# A helical minibinder against a Pseudomonas immunity protein

Our starting design was an 83-residue helical minibinder. It rested its first two helices, and the loop between them, against strands and loops of the target, an Immunity protein 40 domain-containing protein from Pseudomonas.

Target sequence: MVIFWSEEIDAILDAGDSLESSGVRNWALTPVQAIDAIVRLSDAGVAILGGDVYVLGLGHVEQDYNSWFCNKDNFESEADFVVRSALEAREYVECYGVSNDGVFFALVPRA

Starting binder: SKKSKEEKAKILLRKLIEVVSKDPNQEYALYLIRKLRAVIDDKEIAEKASEEILEIAKEIKNEDAKSILLIALAEFAEVIAEQ

Co-folded model of the target and the binder:
């Protein structure tokens, strides 16, 4: 099973390093790249369902036990969810990135 | 990473169960199933993961959550059939 996003979303996320060698069509973003991507996804009206933390070295997919997810509430509009999910993603990335050197993030956009 | 594939599969499986139990968000859950499929590359790991999902599915009442778990089972069945 392969999950694809739009060309617009891919163009935002491909600033990072490809994770395709790990069997995952996504990119590992530095904290700065992740914040930029979060802002650009939000500006494009794309909510962020969650994300995963990676440490890239000689290994591939490192871990998913440091991750977050954000589900849309039933009474929440799509536009409100876009704003809220971006704020939660940004808060996670900023908090985690300040506390840890050498970490990367893979974002999971709602497409 | 020094974690075995079996350990990685366990971590991802627990994440999947957490996501579907809280709210069956198919988009993120499907992403987690894809990551599980990349880690589960032999019959024995696929059989163990399938057994755990089946036990949990018996206890889940939410049909949307159960449907997501059945998608994971279908992915693991492909690994088993290929071995």
């Amino acid at each position: 099973m392969v999950i694809f996003w739009s060309e617009e979303i891919d163009a935002i996320l491909d600033a990072g390093d490809s994770l395709e060698s790990s069997g995952v069509r996504n990119w590992a973003l530095t904290p700065v790249q992740a914040i930029d991507a979060i802002v650009r996804l939000s500006d494009a009206g794309v909510a962020i369902l969650g994300g995963d933390v990676y440490v890239l070295g000689l290994g591939h997919v490192e871990q998913d036990y440091n991750s977050w997810f954000c589900n849309k509430d039933n009474f929440e509009s799509e536009a409100d969810f876009v704003v809220r999910s971006a704020l939660e993603a940004r808060e996670y990335v900023e908090c985690y990135g300040v506390s840890n050197d050498g970490v990367f993030f893979a974002l999971v956009p709602r497409a | 990473s020094k974690k075995s594939k079996e350990e990685k599969a366990k971590i991802l499986l627990r994440k999947l169960i957490e996501v579907v139990s809280k709210d069956p968000n198919q988009e993120y859950a499907l992403y987690l199933i894809r990551k599980l499929r990349a880690v589960i590359d032999d019959k024995e790991i696929a059989e163990k993961a399938s057994e755990e999902i089946l036990e949990i599915a018996k206890e889940i009442k939410n049909e949307d959550a159960k449907s997501i778990l059945l998608i994971a089972l279908a992915e693991f069945a492909e690994v088993i059939a290929e071995q």

Helix 1 lay along target Y65 and F69. On helix 2, Y28 and Y31 packed against the target, while E27 and K35 formed salt bridges with target R110 and D52, respectively.

All structures and binding outcomes here were computed, with nothing measured in the lab. Each design added binder mutations to the best sequence so far, which we'll call the reference.

## D23L + E27Y + E75D

We annotated this design as strongly affinity-reducing in the prediction. It had no reliable pose. Binder E27 had paired with target R110, and tyrosine cannot supply that negative charge. That was a plausible cause, although D23L also altered a contact with target N71.

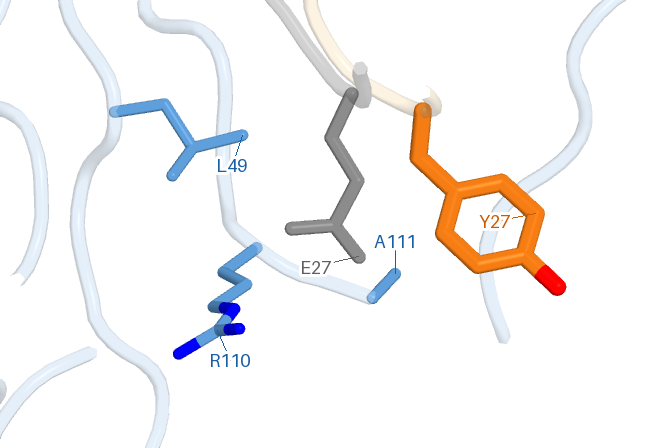
E27Y laid onto the earlier pose near target L49 and R110, with the old side chain gray, the new one orange and target residues blue. These views use one predicted model apiece and draw its polar contacts as dashes; the description keeps to bonds found in a majority of the models.

## K8S + R34N + E75L

With these mutations, the modelled interaction was essentially undisturbed. The shorter N34 gave up arginine's hydrogen bonds to the target backbone at M1 and G23 and rested on target I3. Meanwhile, S8 hydrogen-bonded to target Y65, and L75 packed against target M1. Gains may have offset losses, and we kept the reference.

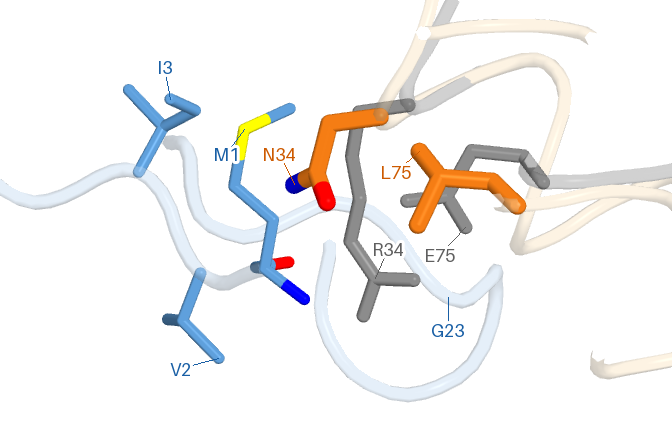
R34N and E75L near target M1, I3 and G23.

## E18D + E27K + Y31S

This entry was a large predicted regression from the reference. No dependable pose emerged. E27K put a positive charge where target R110 had met a negative one, Y31S removed a ring from target V24 and V108, and E18D shortened a side chain lying on target F69. Any of these could have contributed.

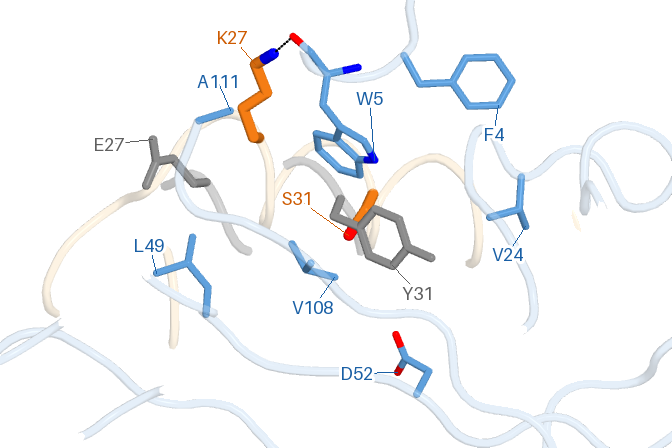
Y31S and E27K near target V24, L49 and V108.

## K22E + D23N + N25F

Our annotation here was affinity-neutral, as computed. Binder E22 only grazed target F69, N23 stayed against target N71, and F25 traded a hydrogen bond with target N71 for packing on target K72. This binder loop seemed to tolerate some change, and the reference stayed.

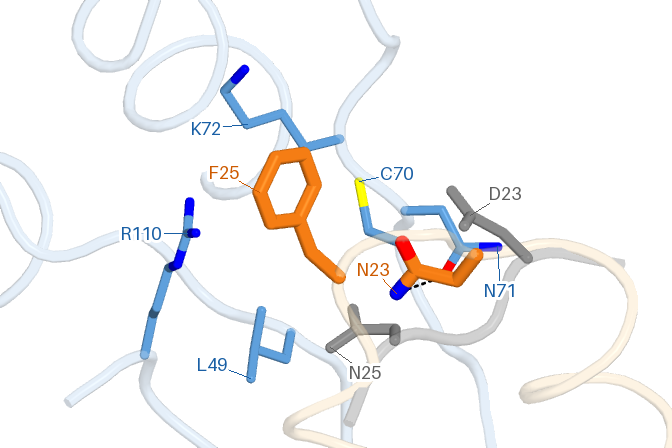
N25F and D23N near target N71 and K72.

## E6K + K8T + K15D

Due to these mutations, the predicted interaction was undermined. The pose became uncertain. Binder E6 and K8 had made little contact, whereas K15 had packed on target Y65 and hydrogen-bonded to target S67. Suspicion therefore fell on the short, acidic D15.

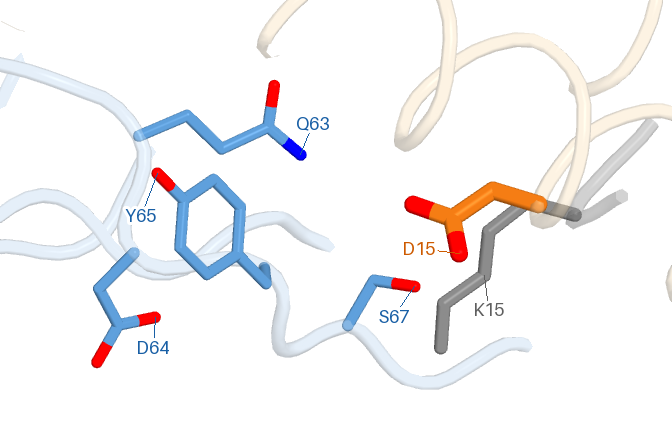
K15D near target Y65 and S67.

## K2N + I11K + K35E

This design entered as a predicted improvement and became the reference. Curiously, K35E replaced a salt bridge to target D52 with a nearby like charge. But the pose shifted: E35 packed on target V24, and binder K15 took over the bridge to target D52 and hydrogen-bonded to target Q63. K11 still lay on target Y65, and N2 made no steady contact. The rearrangement may have outweighed the repulsion.

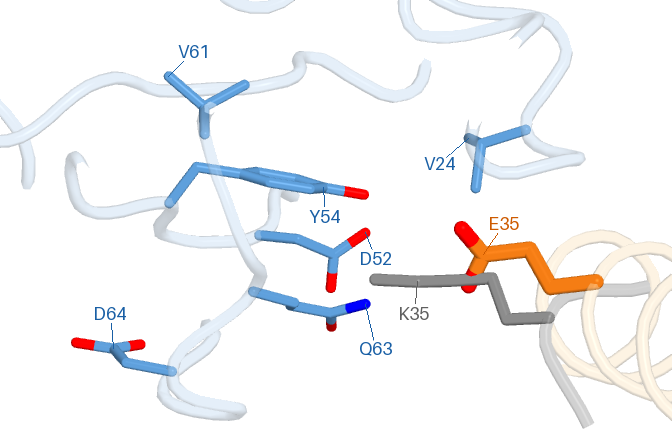
K35E near target V24, D52 and Q63.

## L12Q + K15F + Y28F

The prediction marked this set as affinity-reducing. Binder F28 still packed on target F69 and V108, but lacked the hydroxyl that had bonded to target D52. F15 found packing on target S67, W68 and F69 at the cost of its salt bridge. Target D52 thus lost both partners, which Q12's new hydrogen bond to target Q63 apparently could not repay.

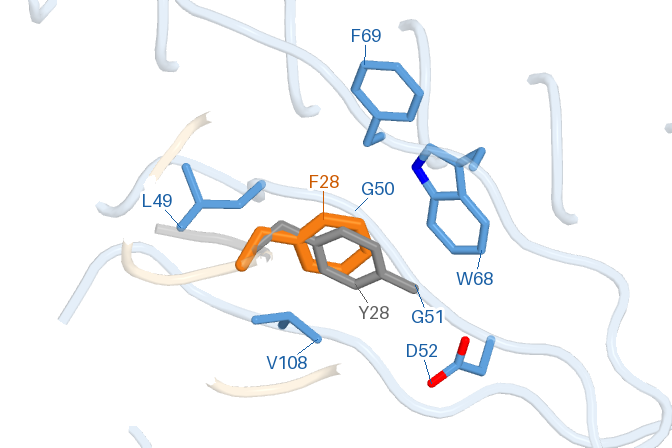
Y28F near target D52, F69 and V108.

## K8T + K11E + N25L

Here the modelled interaction was weakened. Binder N25 had hydrogen-bonded to target N71 and the backbone of target C70, which leucine's side chain cannot do. T8 gained a bond to the target S22 backbone and E11 packed on target Q63 and Y65, but binder Y31 lost its bond to target N26. The lost polar contacts offered one explanation.

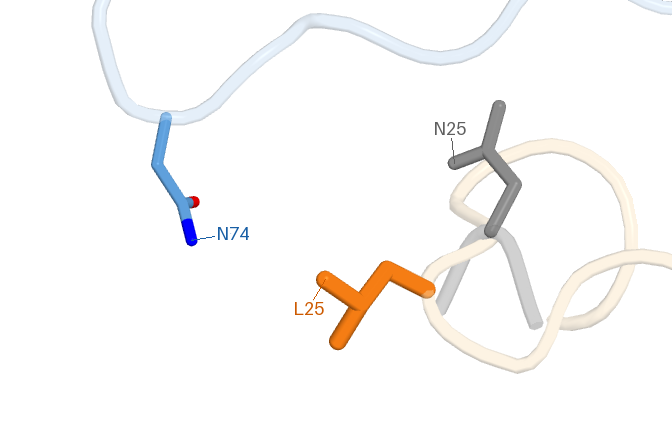
N25L near target N74, with the old binder laid onto the new pose.

## K3L + K15Q + D23P

This entry improved on the reference in the prediction, and we carried it forward. Binder L3 added packing on target Y65, Q15 exchanged lysine's salt bridge for a hydrogen bond to the Y65 backbone, and P23 bonded to target N71 through its own backbone. Binder K8 also settled on target Y65, so fuller coverage of that tyrosine may have helped.

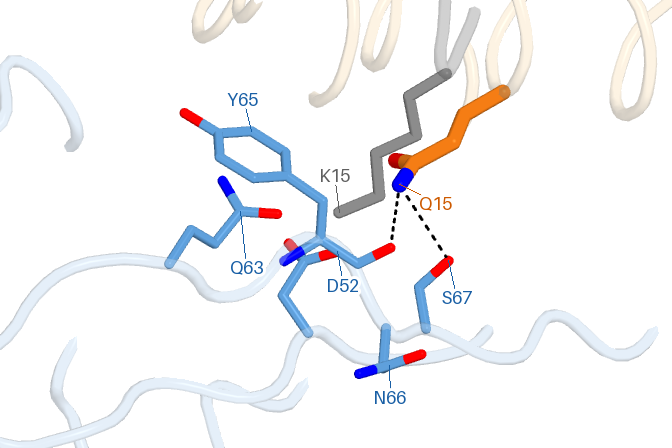
K15Q near target D52, Q63 and Y65.

## S1K + E18A + E75D

We annotated these mutations as reducing predicted affinity. Binder K1 lost the backbone hydrogen bond that serine had made to target E62. A18 still touched target F69, with less surface to offer, and D75 had no steady contact. Binder N25 and Y28 also lost bonds to the target backbone, suggesting a looser fit.

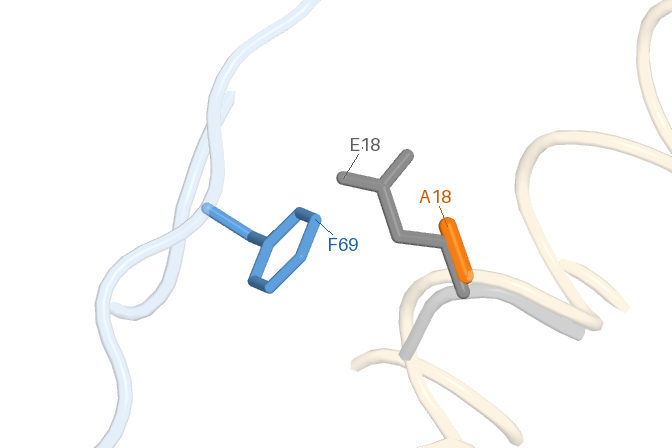
E18A beside target F69.

## E18Q + L30V + I33Y

With this set, the computed interaction was severely undermined. No trustworthy pose remained. Q18 kept glutamate's length without its charge, while V30 and the bulky Y33 changed helix 2 near target M1. The modest contacts at these positions did not explain so large a drop.

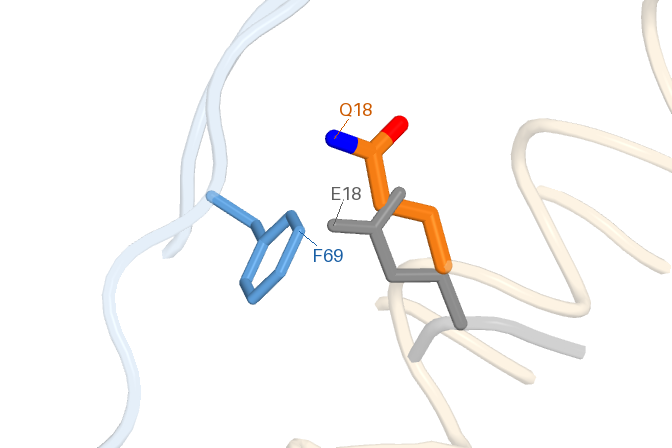
E18Q beside target F69.

## Q15Y + E27W + Y28T

This design fell far behind the reference in predicted binding. It could not be placed with confidence. Threonine was presumably too short to replace binder Y28, which had covered target L49, G50, F69 and V108 and bonded to target D52. However, W27 also removed the charge facing target R110, and Y15 replaced the amide bonded to target Y65.

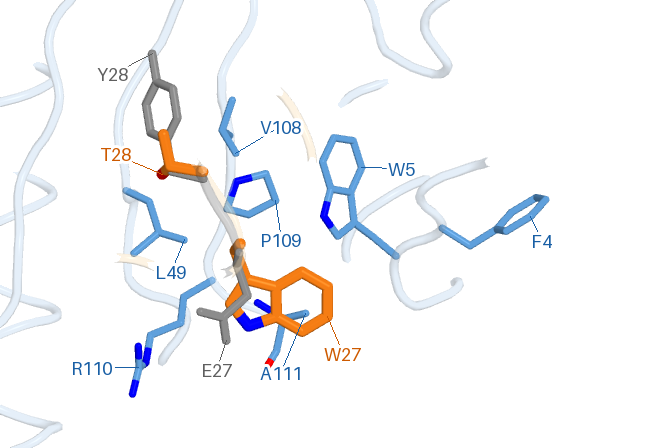
Y28T and E27W laid onto the earlier pose near target L49, V108 and R110.

## L3V + K8I + Y28W

The annotation was strongly affinity-reducing, as modelled. Again the pose was unresolved. Tryptophan is larger than tyrosine and lacks its hydroxyl, so it may have fitted poorly between target G50, D52 and F69. V3 and I8 also changed side chains that had rested on target Y65.

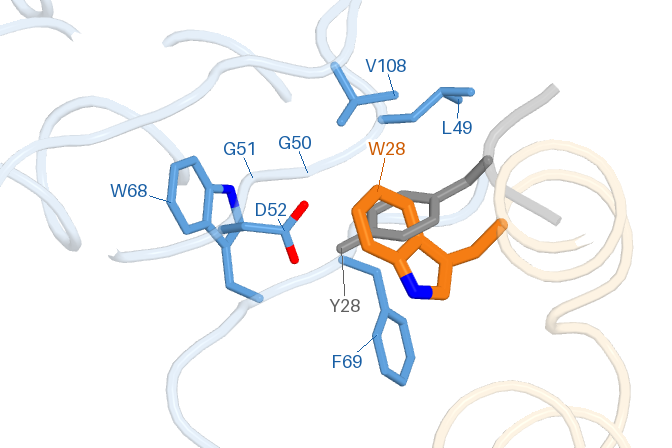
Y28W near target G50, D52 and F69.

## N25S + E35V + A38N

Due to these changes, the predicted interaction was weaker. The shorter S25 lost its hydrogen bonds to target C70 and N71. V35 kept the packing on target V24 but could not bond to target Q63. N38's new bonds to the target backbone at S22 and G23 apparently did not compensate.

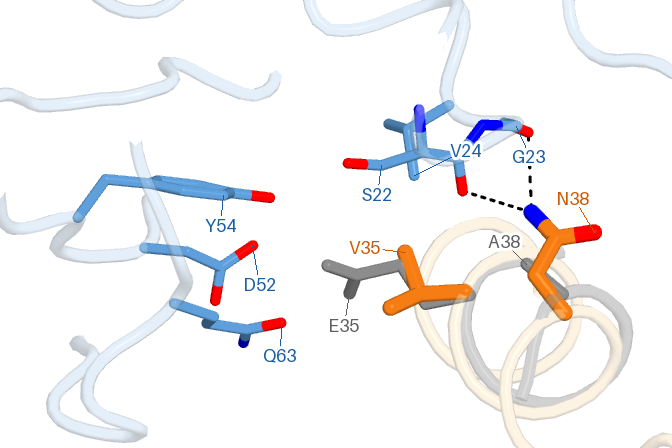
E35V and A38N near target S22, G23, V24 and Q63.

## L12R + L32I + A38V

This entry was a large predicted improvement and became the reference. Binder R12 kept leucine's packing on target Y65 and added a salt bridge to target D52. Arginine suited both jobs, with a long stem to lie on the ring and a charged tip to reach the acid. Binder K8 also bridged to target E62, V38 stayed on target G23, and I32 made no steady contact. R12 seemed the likeliest contributor, though it was never tested alone.

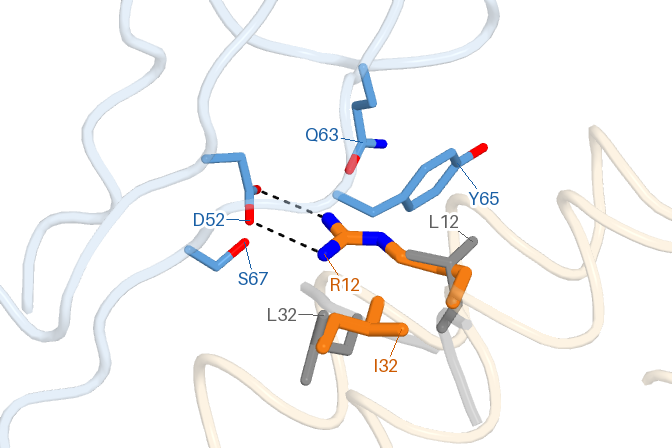
L12R and L32I near target D52 and Y65.

## R12L + E35K + E55K

We annotated this design as sharply lowering predicted affinity. Binder L12 still packed on target Y65, but the salt bridges from positions 12 and 8 disappeared, and K55 made no steady contact. K35 bridged to target D52 instead, without rescuing the design. This suggested that it mattered which position supplied the positive charge.

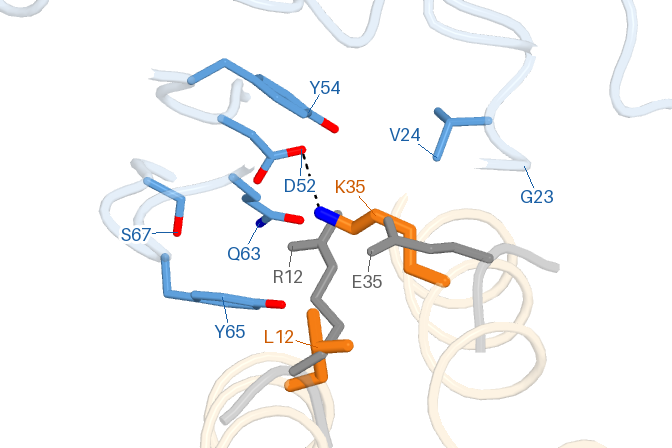
E35K and R12L near target D52, Q63 and Y65.

## The final design

The best design overall combined K2N + I11K + K35E, K3L + K15Q + D23P and L12R + L32I + A38V. Its predicted binding was far better than the start's, with a confidently modelled interface.

Final binder: SNLSKEEKAKKRLRQLIEVVSKPPNQEYALYIIRELRVVIDDKEIAEKASEEILEIAKEIKNEDAKSILLIALAEFAEVIAEQ

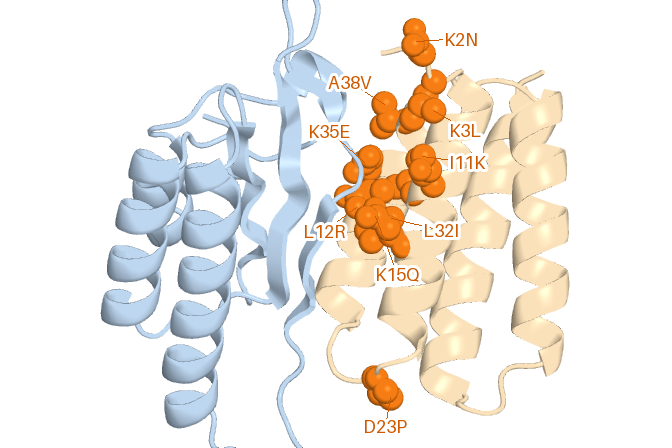
The final complex, with the target pale blue, the binder pale orange and the side chains that differ from the start as orange spheres.

## What this target wanted

Mutations always came in groups, so these preferences were inferred. The predictions favored tyrosine at binder position 28, with its ring on target L49, G50, F69 and V108 and its hydroxyl on target D52. Beside it, they favored an acidic E27 facing target R110, and an aromatic Y31 over target W5, V24 and V108.

At the binder's N-terminal end, they favored surrounding target Y65 with L3 and the long side chains of K8, K11 and R12, with K8 reaching target E62 and R12 reaching target D52. Hydrogen bonds from binder Q15, N25 and E35, and packing of E18 on target F69, rounded out the interface.

The changes to avoid, judging by their predicted outcomes, were replacing binder E18, E27 or Y28, putting an acid or an aromatic at position 15, and moving the positive partner of target D52 from position 12 to position 35.